Side-chain replacements in a minibinder against a Uma2 family endonuclease

The starting design is a 65-residue minibinder modelled against a Uma2 family endonuclease from Aphanizomenonaceae, whose sequence here may cover just one domain. All structures and binding effects described below come from computation, and none has been measured.

Target sequence: MPFYAIYEVEKSSVEVYHLVDGKYEKMPANERGHFPIPPMGVELGIQQDTEIPCLRWWTRDGEMLLTGNERADEQQRRADEQQQRADQERQQKEKLAAYLKSIGVNPDEIP

Starting design: QFSIEEMLEPDEDDPDFNDRYFMFVLPGGTEIGIIQYDDSGSTRELVLKQAEELAESFLEQRERR

This is the structural model for those sequences.
Amino acid sequence: MPFYAIYEVEKSSVEVYHLVDGKYEKMPANERGHFPIPPMGVELGIQQDTEIPCLRWWTRDGEMLLTGNERADEQQRRADEQQQRADQERQQKEKLAAYLKSIGVNPDEIP
Amino acid sequence: QFSIEEMLEPDEDDPDFNDRYFMFVLPGGTEIGIIQYDDSGSTRELVLKQAEELAESFLEQRERR
């Protein structure tokens, strides 16, 4: 089913029309503010959480489709977060052990 | 294949207005047109970059398996 979109960059607005019974009808945005394009299996929508709003594709679950560079950055961010969590857990274990030692408890005897 | 064509169309109704738009051609021949109105004169490079990123992200999703 044919679709077309009108994206106005200065207004950061998008309108989508779909063919219904030989007439193009304006498609309403869904609850996420996006426009589903069923033949493509994705949604069209504006990313508003950046310095410059831009037109993006979104999954049906509301996740933005990423470029290769963006995907690599996200993987790096996740790796950094896991390292930070591991460091925090190690520091908490070391702090607990130091406290127990300071009050006369051998950390190796804890069950 | 996902492809993008830049279309330039002089505005026949308003000489202060230049029509620039990009047409996306999807697998299977479905077309989605994205139209930029030239209302500030400074946005062509931004629109082209956004169109390229829009195409790239769709192709990247299709190639992930």

The binder holds on mainly through a strand and a helix. Its third strand runs beside the target's strand at Ala5 to Tyr7, with a backbone hydrogen bond from binder Gly33 to target Ala5. Its helix lays Leu54 against target Leu55, Arg56 and Trp57, and Phe58 against target Met40, Val42 and Trp57. Farther along, binder Glu60 forms a salt bridge with target Arg71. Replacements always refer to the binder, and each mutant is built on and compared with the running best, initially this design.

1. In p.Gln50Met, the old helix glutamine hydrogen-bonds to target Tyr7 and touches target Cys54. The predicted effect is neutral, so the starting design stays. The binder repositions, with Met50 against target Leu55 and Trp57, while its Leu54 leaves target Leu55 and Arg56. New hydrophobic contacts may simply offset those surrendered.

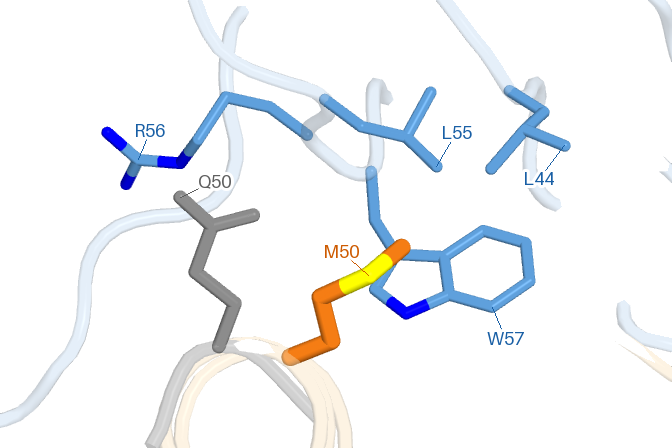
The site of p.Gln50Met near target Leu44, Leu55, Arg56 and Trp57, with the old binder overlaid on the new pose, the old side chain gray, the new one orange and target residues blue. In every panel, a dashed line is a polar contact in that particular model; the description keeps to bonds found in a majority of the models.

2. The replacement p.Glu53Arg reverses the charge of a helix residue resting on target Thr67. Its predicted effect is positive, and the mutant becomes the running best. Arg53 lies along target Cys54 and Arg56, and binder Thr30 gains contact with target Met40. Two neighboring arginines might be expected to repel, so the benefit may come from packing by the long side chain.

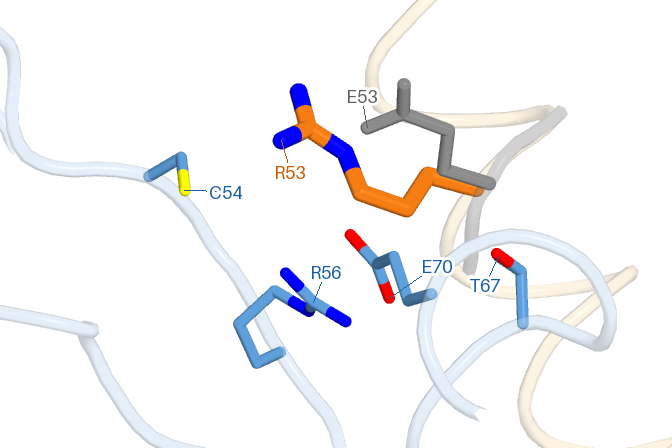
p.Glu53Arg with target Cys54, Arg56, Thr67 and Glu70.

3. Two helix positions change in p.Gln50Met/p.Gln61Trp. Gln50 contacts target Tyr7 and Cys54, and Gln61 touches target Leu65. The predicted effect is strongly positive, and both replacements join Arg53 in the running best. Met50 nestles among target Tyr7, Cys54 and Leu55, while Trp61 spans target Gly41, Val42 and Leu65. Covering these largely nonpolar patches probably helps. Met50 alone was neutral, which hints at Trp61, but that comparison lacked Arg53 and cannot settle the credit.

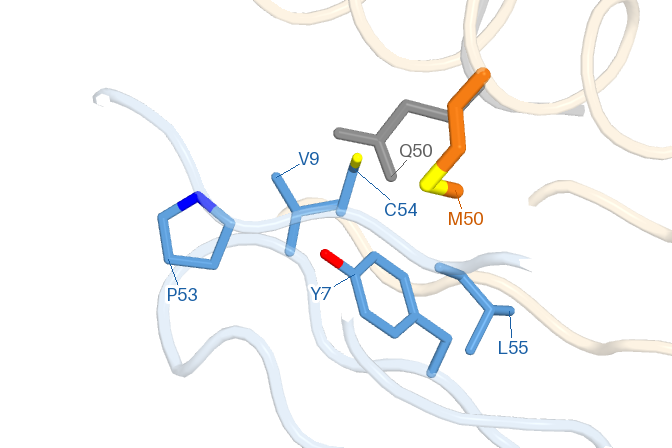
p.Gln50Met with target Tyr7, Val9, Pro53, Cys54 and Leu55.

4. The mutant p.Tyr37Phe/p.Ser57Ala removes hydroxyl groups from loop Tyr37, which touches target Glu8 and Glu10, and helix Ser57, which meets target Leu65, Leu66 and Thr67. Here the predicted effect is negative. Phe37 loses Glu10, including a backbone hydrogen bond, and Ala57 loses Thr67. Either loss could be responsible.

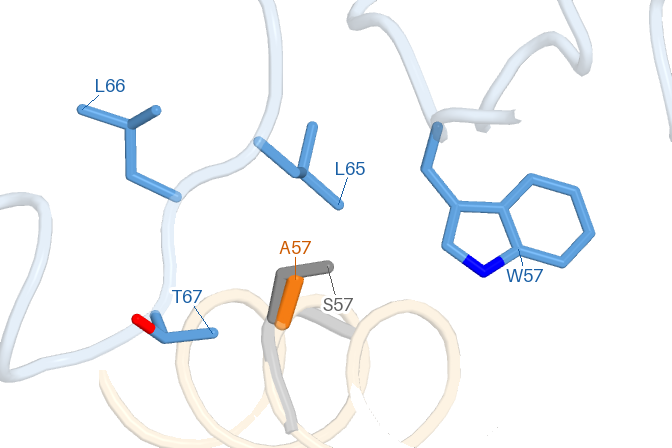
p.Ser57Ala with target Trp57, Leu65, Leu66 and Thr67.

5. With p.Pro27Phe/p.Tyr37Met, two loop residues change: Pro27, which grazes target Met40, and Tyr37, beside target Glu8 and Glu10. The pair has a negative predicted effect. Phe27 reaches target Met40 and Trp57, but binder Leu26 lets go of both, so the ring seems only to displace a neighbor. Met37 keeps Glu10 and loses Glu8. Their separate contributions are unknown.

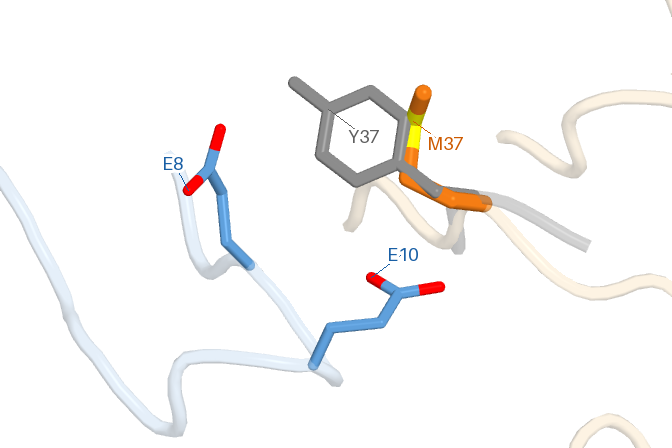
p.Tyr37Met with target Glu8 and Glu10.

6. The replacement p.Ile32Val shortens a strand residue that fits against target Ala5, Leu44 and Leu55. The predicted effect is negative. The binder settles differently, with Val32 facing target Ile37 and Met40, and backbone hydrogen bonds to target Ala5 and Tyr7 break. Isoleucine's extra carbon may help hold the paired strands in place.

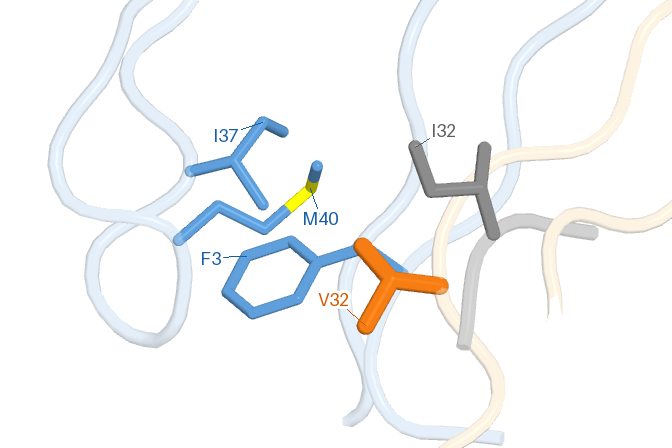
p.Ile32Val with target Phe3, Ile37 and Met40, the old binder superimposed on the new pose.

7. In p.Leu54Tyr, an aromatic ring replaces the helix leucine lying on target Leu55, Arg56 and Trp57. A strongly negative effect is predicted. Tyr54 keeps these neighbors and adds target Leu44, but the backbone hydrogen bond to Trp57 disappears. The binder also moves, pulling its Leu26 off target Met40 and Trp57. The ring is probably too bulky for the original arrangement.

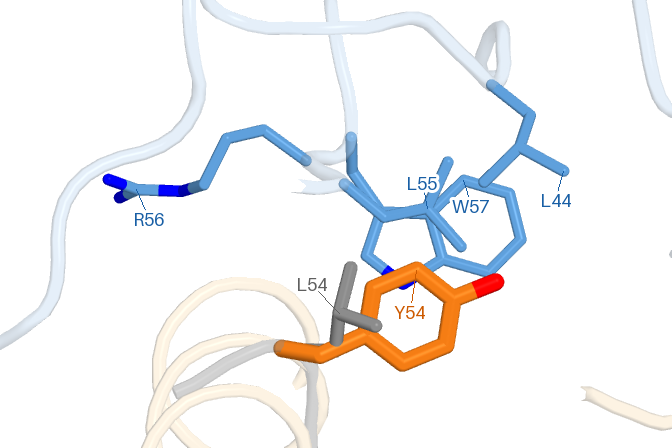
p.Leu54Tyr with target Leu44, Leu55, Arg56 and Trp57.

8. Helix Val47 touches target Val9, and p.Val47Met lengthens it. The predicted effect comes out negative. Met47 still meets Val9, but backbone hydrogen bonds from binder Glu31 to target Ala5 and binder Ile35 to target Val9 are lost. A longer side chain here may disturb the strand pairing.

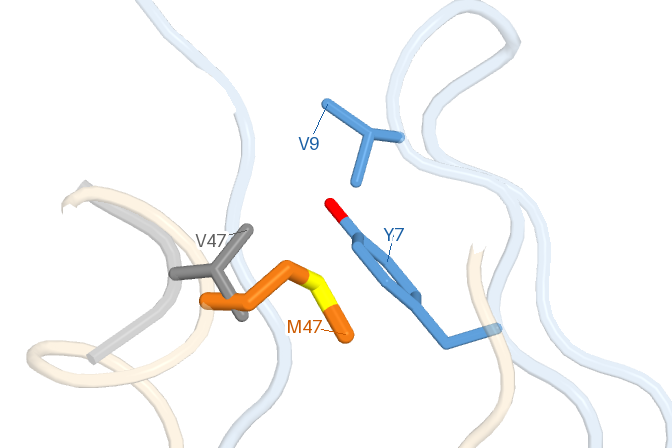
p.Val47Met with target Tyr7 and Val9.

9. The replacement p.Gly33Asp adds a side chain to a strand residue whose backbone hydrogen-bonds to target Ala5 and Tyr7. The predicted effect is positive, and Asp33 enters the running best. It preserves the backbone pairing while both touching and hydrogen-bonding to target Tyr4. A carboxylate is a good acceptor for a tyrosine hydroxyl, which may account for the gain.

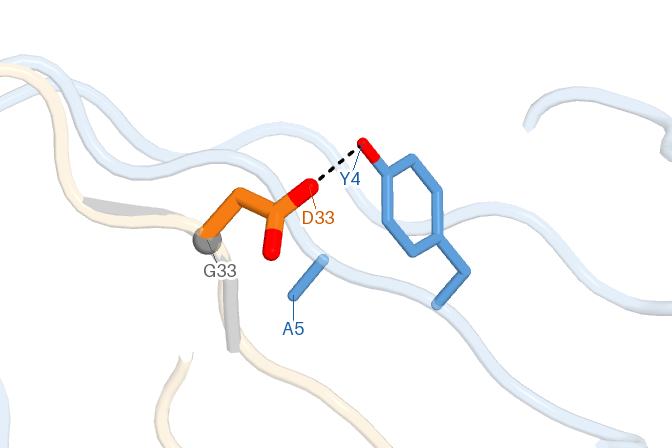
p.Gly33Asp with target Tyr4 and Ala5.

10. The mutant p.Asp33Glu/p.Glu56Leu lengthens the acid beside target Tyr4 and replaces a helix glutamate that only brushes target Thr67. Together they have a neutral predicted effect, and neither is kept. Glu33 makes the same contacts as aspartate, and Leu56 stays peripheral. Either acid seems acceptable at position 33, although the two replacements could be masking each other.

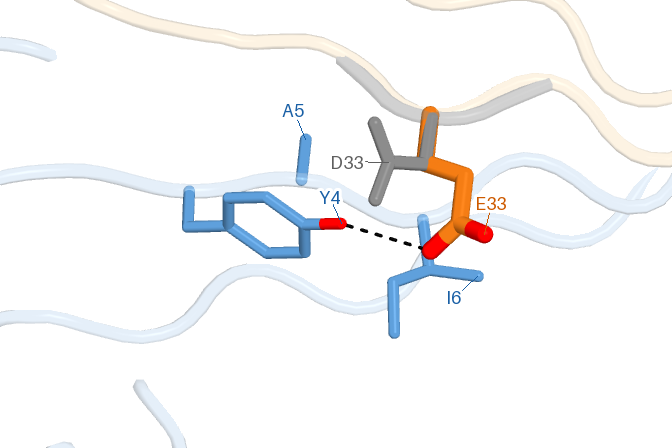
p.Asp33Glu with target Tyr4, Ala5 and Ile6.

11. In p.Thr43Arg, the old helix threonine makes only glancing contact with target Val9. The predicted effect is large and negative. Arg43 now rests against Val9, as does binder Gln36, and no interface contact is clearly lost. The contacts do not explain the result, though a charged side chain may be a poor partner for valine.

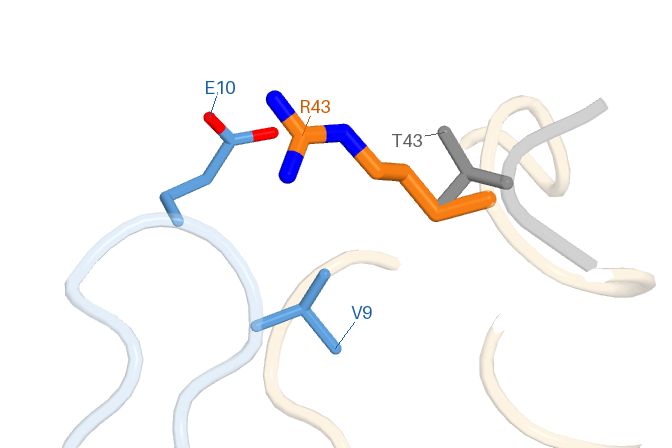
p.Thr43Arg with target Val9 and Glu10.

12. Tyrosines enter both strand and helix in p.Gly29Tyr/p.Met50Tyr. Gly29 has no stable partner, whereas Met50 sits among target Tyr7, Cys54 and Leu55. For this pair the predicted effect is strongly negative. Tyr29 gains target Pro39 and Met40 and a backbone bond to target Phe3, while Tyr50 trades Leu55 for target Val9. Binder Leu26 leaves target Trp57, and binder Tyr37 leaves target Glu8. The added bulk may strain the fit, but neither ring can be singled out.

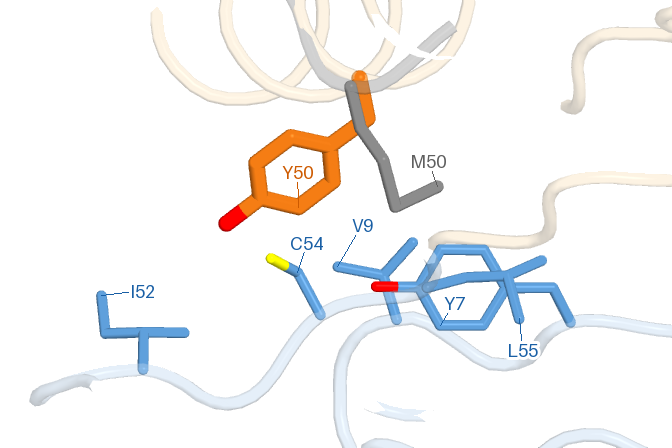
p.Met50Tyr with target Tyr7, Val9, Ile52, Cys54 and Leu55.

13. The replacement p.Asp39Arg reverses the charge of a loop residue with no lasting target contact. Its predicted effect is strongly negative. Arg39 only skims target Glu10, while binder Tyr37 loses both its packing and its backbone hydrogen bond there. Asp39 may help shape the loop that presents Tyr37.

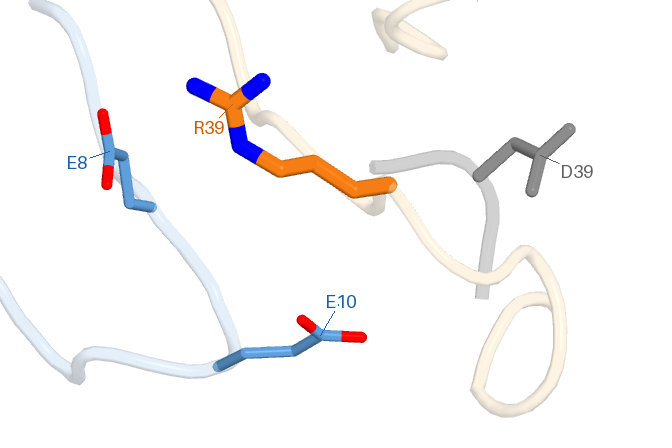
p.Asp39Arg with target Glu8 and Glu10, the old binder overlaid on the new pose.

14. With p.Asp33Thr, a short, uncharged residue replaces the aspartate bonded to target Tyr4. The effect is predicted to be negative. Thr33 maintains the backbone pairing but no longer reaches Tyr4, and binder Thr30 loses target Phe3. Threonine generally suits strands, yet that apparently cannot make up for the missing carboxylate.

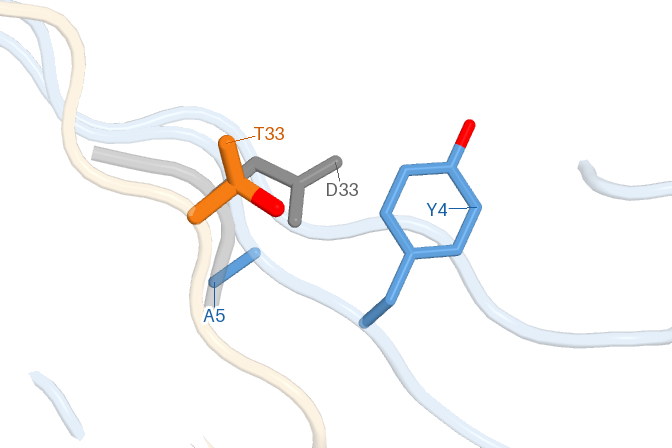
p.Asp33Thr with target Tyr4 and Ala5.

15. In p.Leu54Ser, the leucine against target Leu55, Arg56 and Trp57 becomes small and polar. The predicted effect is strongly negative. Ser54 hydrogen-bonds to Trp57 but gives up the leucine's packing. Taken with the tyrosine mutant, this suggests a site that needs a hydrophobic side chain of about leucine's size.

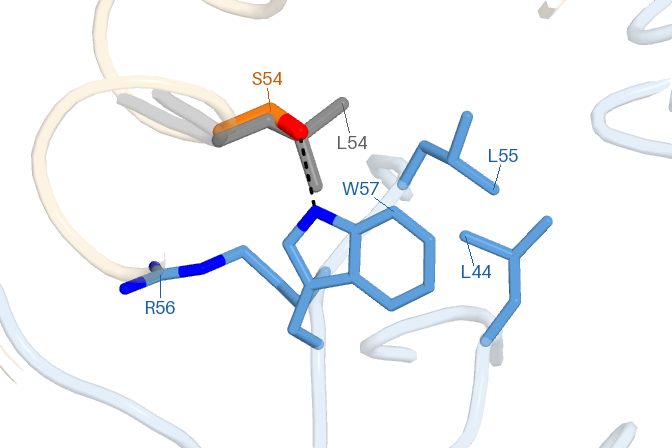
p.Leu54Ser with target Leu44, Leu55, Arg56 and Trp57.

16. The replacement p.Asp33Asn keeps the shape of the residue beside target Tyr4 while removing its charge. A large negative effect is predicted. Asn33 retains aspartate's contacts, including the Tyr4 hydrogen bond, although binder Thr30 loses target Phe3 and binder Ile32 loses target Leu44. Across the variants here, negative charge seems to matter more than the bond alone. Why asparagine fares worse than threonine is unclear.

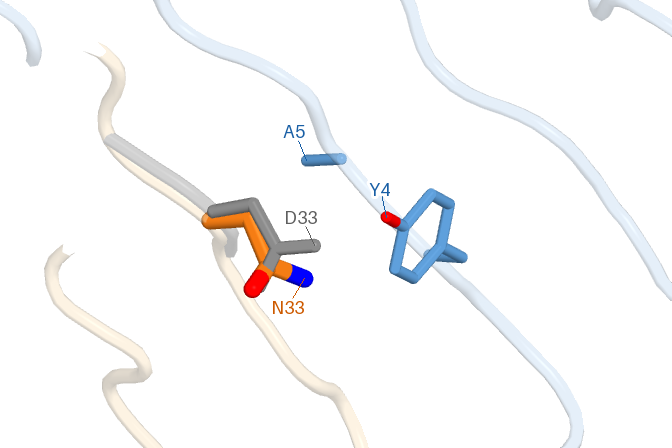
p.Asp33Asn with target Tyr4 and Ala5.

17. In the running best, loop Tyr37 touches and hydrogen-bonds to both target Glu8 and Glu10, and p.Tyr37Ile replaces it alone. The predicted effect is strongly negative. Ile37 hardly reaches Glu8 and loses Glu10, and the backbone bond from binder Glu31 to target Ala5 also goes. Tyrosine's reach and hydroxyl probably suit this acidic edge, consistent with the double mutants carrying phenylalanine or methionine here.

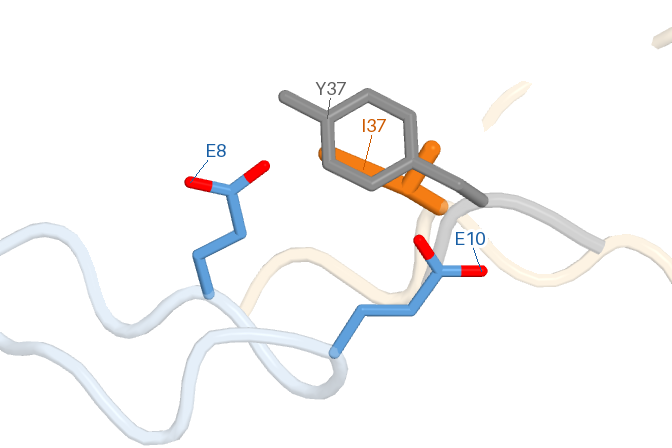
p.Tyr37Ile with target Glu8 and Glu10.

18. The mutant p.Gln36Arg/p.Glu60Ala changes strand Gln36, at the fringe of target Val9 and Glu10, and helix Glu60, which pairs with target Arg71. Their joint predicted effect is negative. Arg36 leans on Val9, which binder Val47 no longer touches, and Ala60 merely brushes target Leu66 and Gly68. The lost salt bridge is a plausible cause, but Arg36 may also contribute.

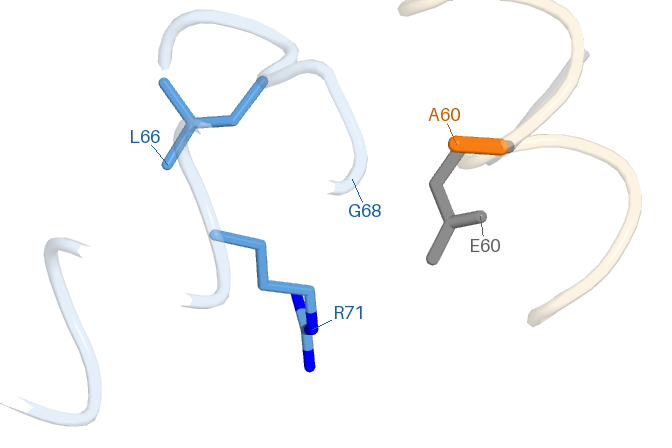
p.Glu60Ala with target Leu66, Gly68 and Arg71.

19. Loop Asp38 sits near the similarly charged target Glu10, and p.Asp38Tyr removes that acid from the binder. The predicted effect is negative. Tyr38 finds no consistent partner, and binder Gln36 gains target Val9. Relieving the apparent repulsion should help, so the contacts leave this result unexplained. The aspartate may support the loop's shape.

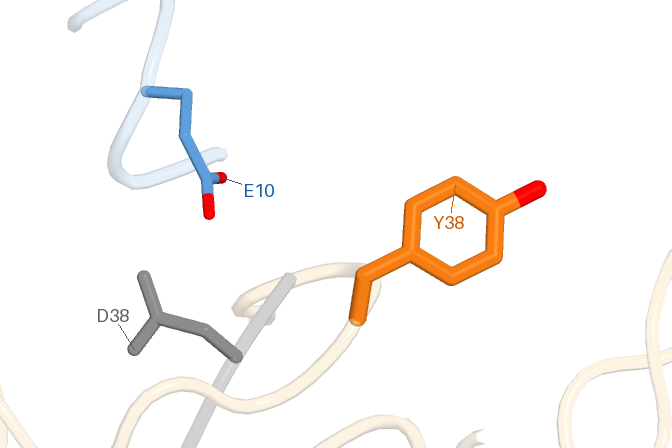
p.Asp38Tyr with target Glu10.

The best design overall is the running best from mutant 9, carrying p.Gly33Asp/p.Gln50Met/p.Glu53Arg/p.Gln61Trp. Its predicted effect relative to the start is strongly positive, and its interface is modelled with confidence.

Final design: QFSIEEMLEPDEDDPDFNDRYFMFVLPGGTEIDIIQYDDSGSTRELVLKMAERLAESFLEWRERR

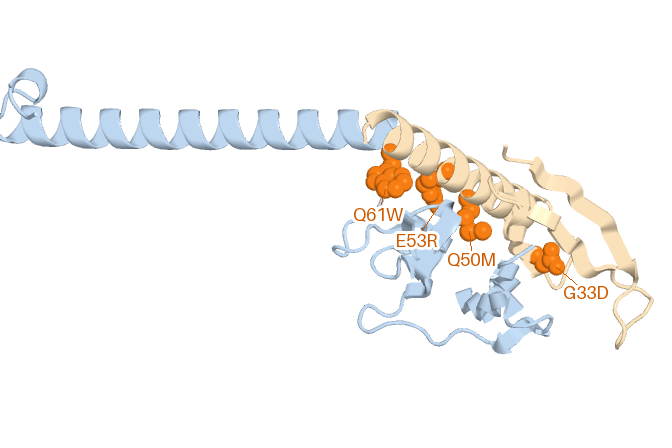
The whole final complex, with the target pale blue, the binder pale orange and side chains that differ from the start as orange spheres.

Against this target, the predictions favor a binder strand paired with the stretch from target Ala5 to Val9. On the binder, they favor isoleucine at 32 for target Leu44 and Leu55, an acid at 33 for target Tyr4, and tyrosine at 37 for target Glu8 and Glu10. Along the helix, they favor compact Val47, arginine at 53 and a closely fitting Leu54, with Met50 and Trp61 together covering nonpolar patches. Binder Leu26 and Phe58 cover target Met40 but were never varied, and Ser57 and Glu60 look worth keeping, though each was changed only as part of a pair.

The predictions disfavor shrinking binder position 32, neutralizing 33, making 54 much larger or smaller, placing arginine at 43, and replacing the loop aspartates at 38 and 39. Extra contacts or apparently better charge matching count for little in these models when they disturb the strand pairing or pull the binder's Tyr37 off the target.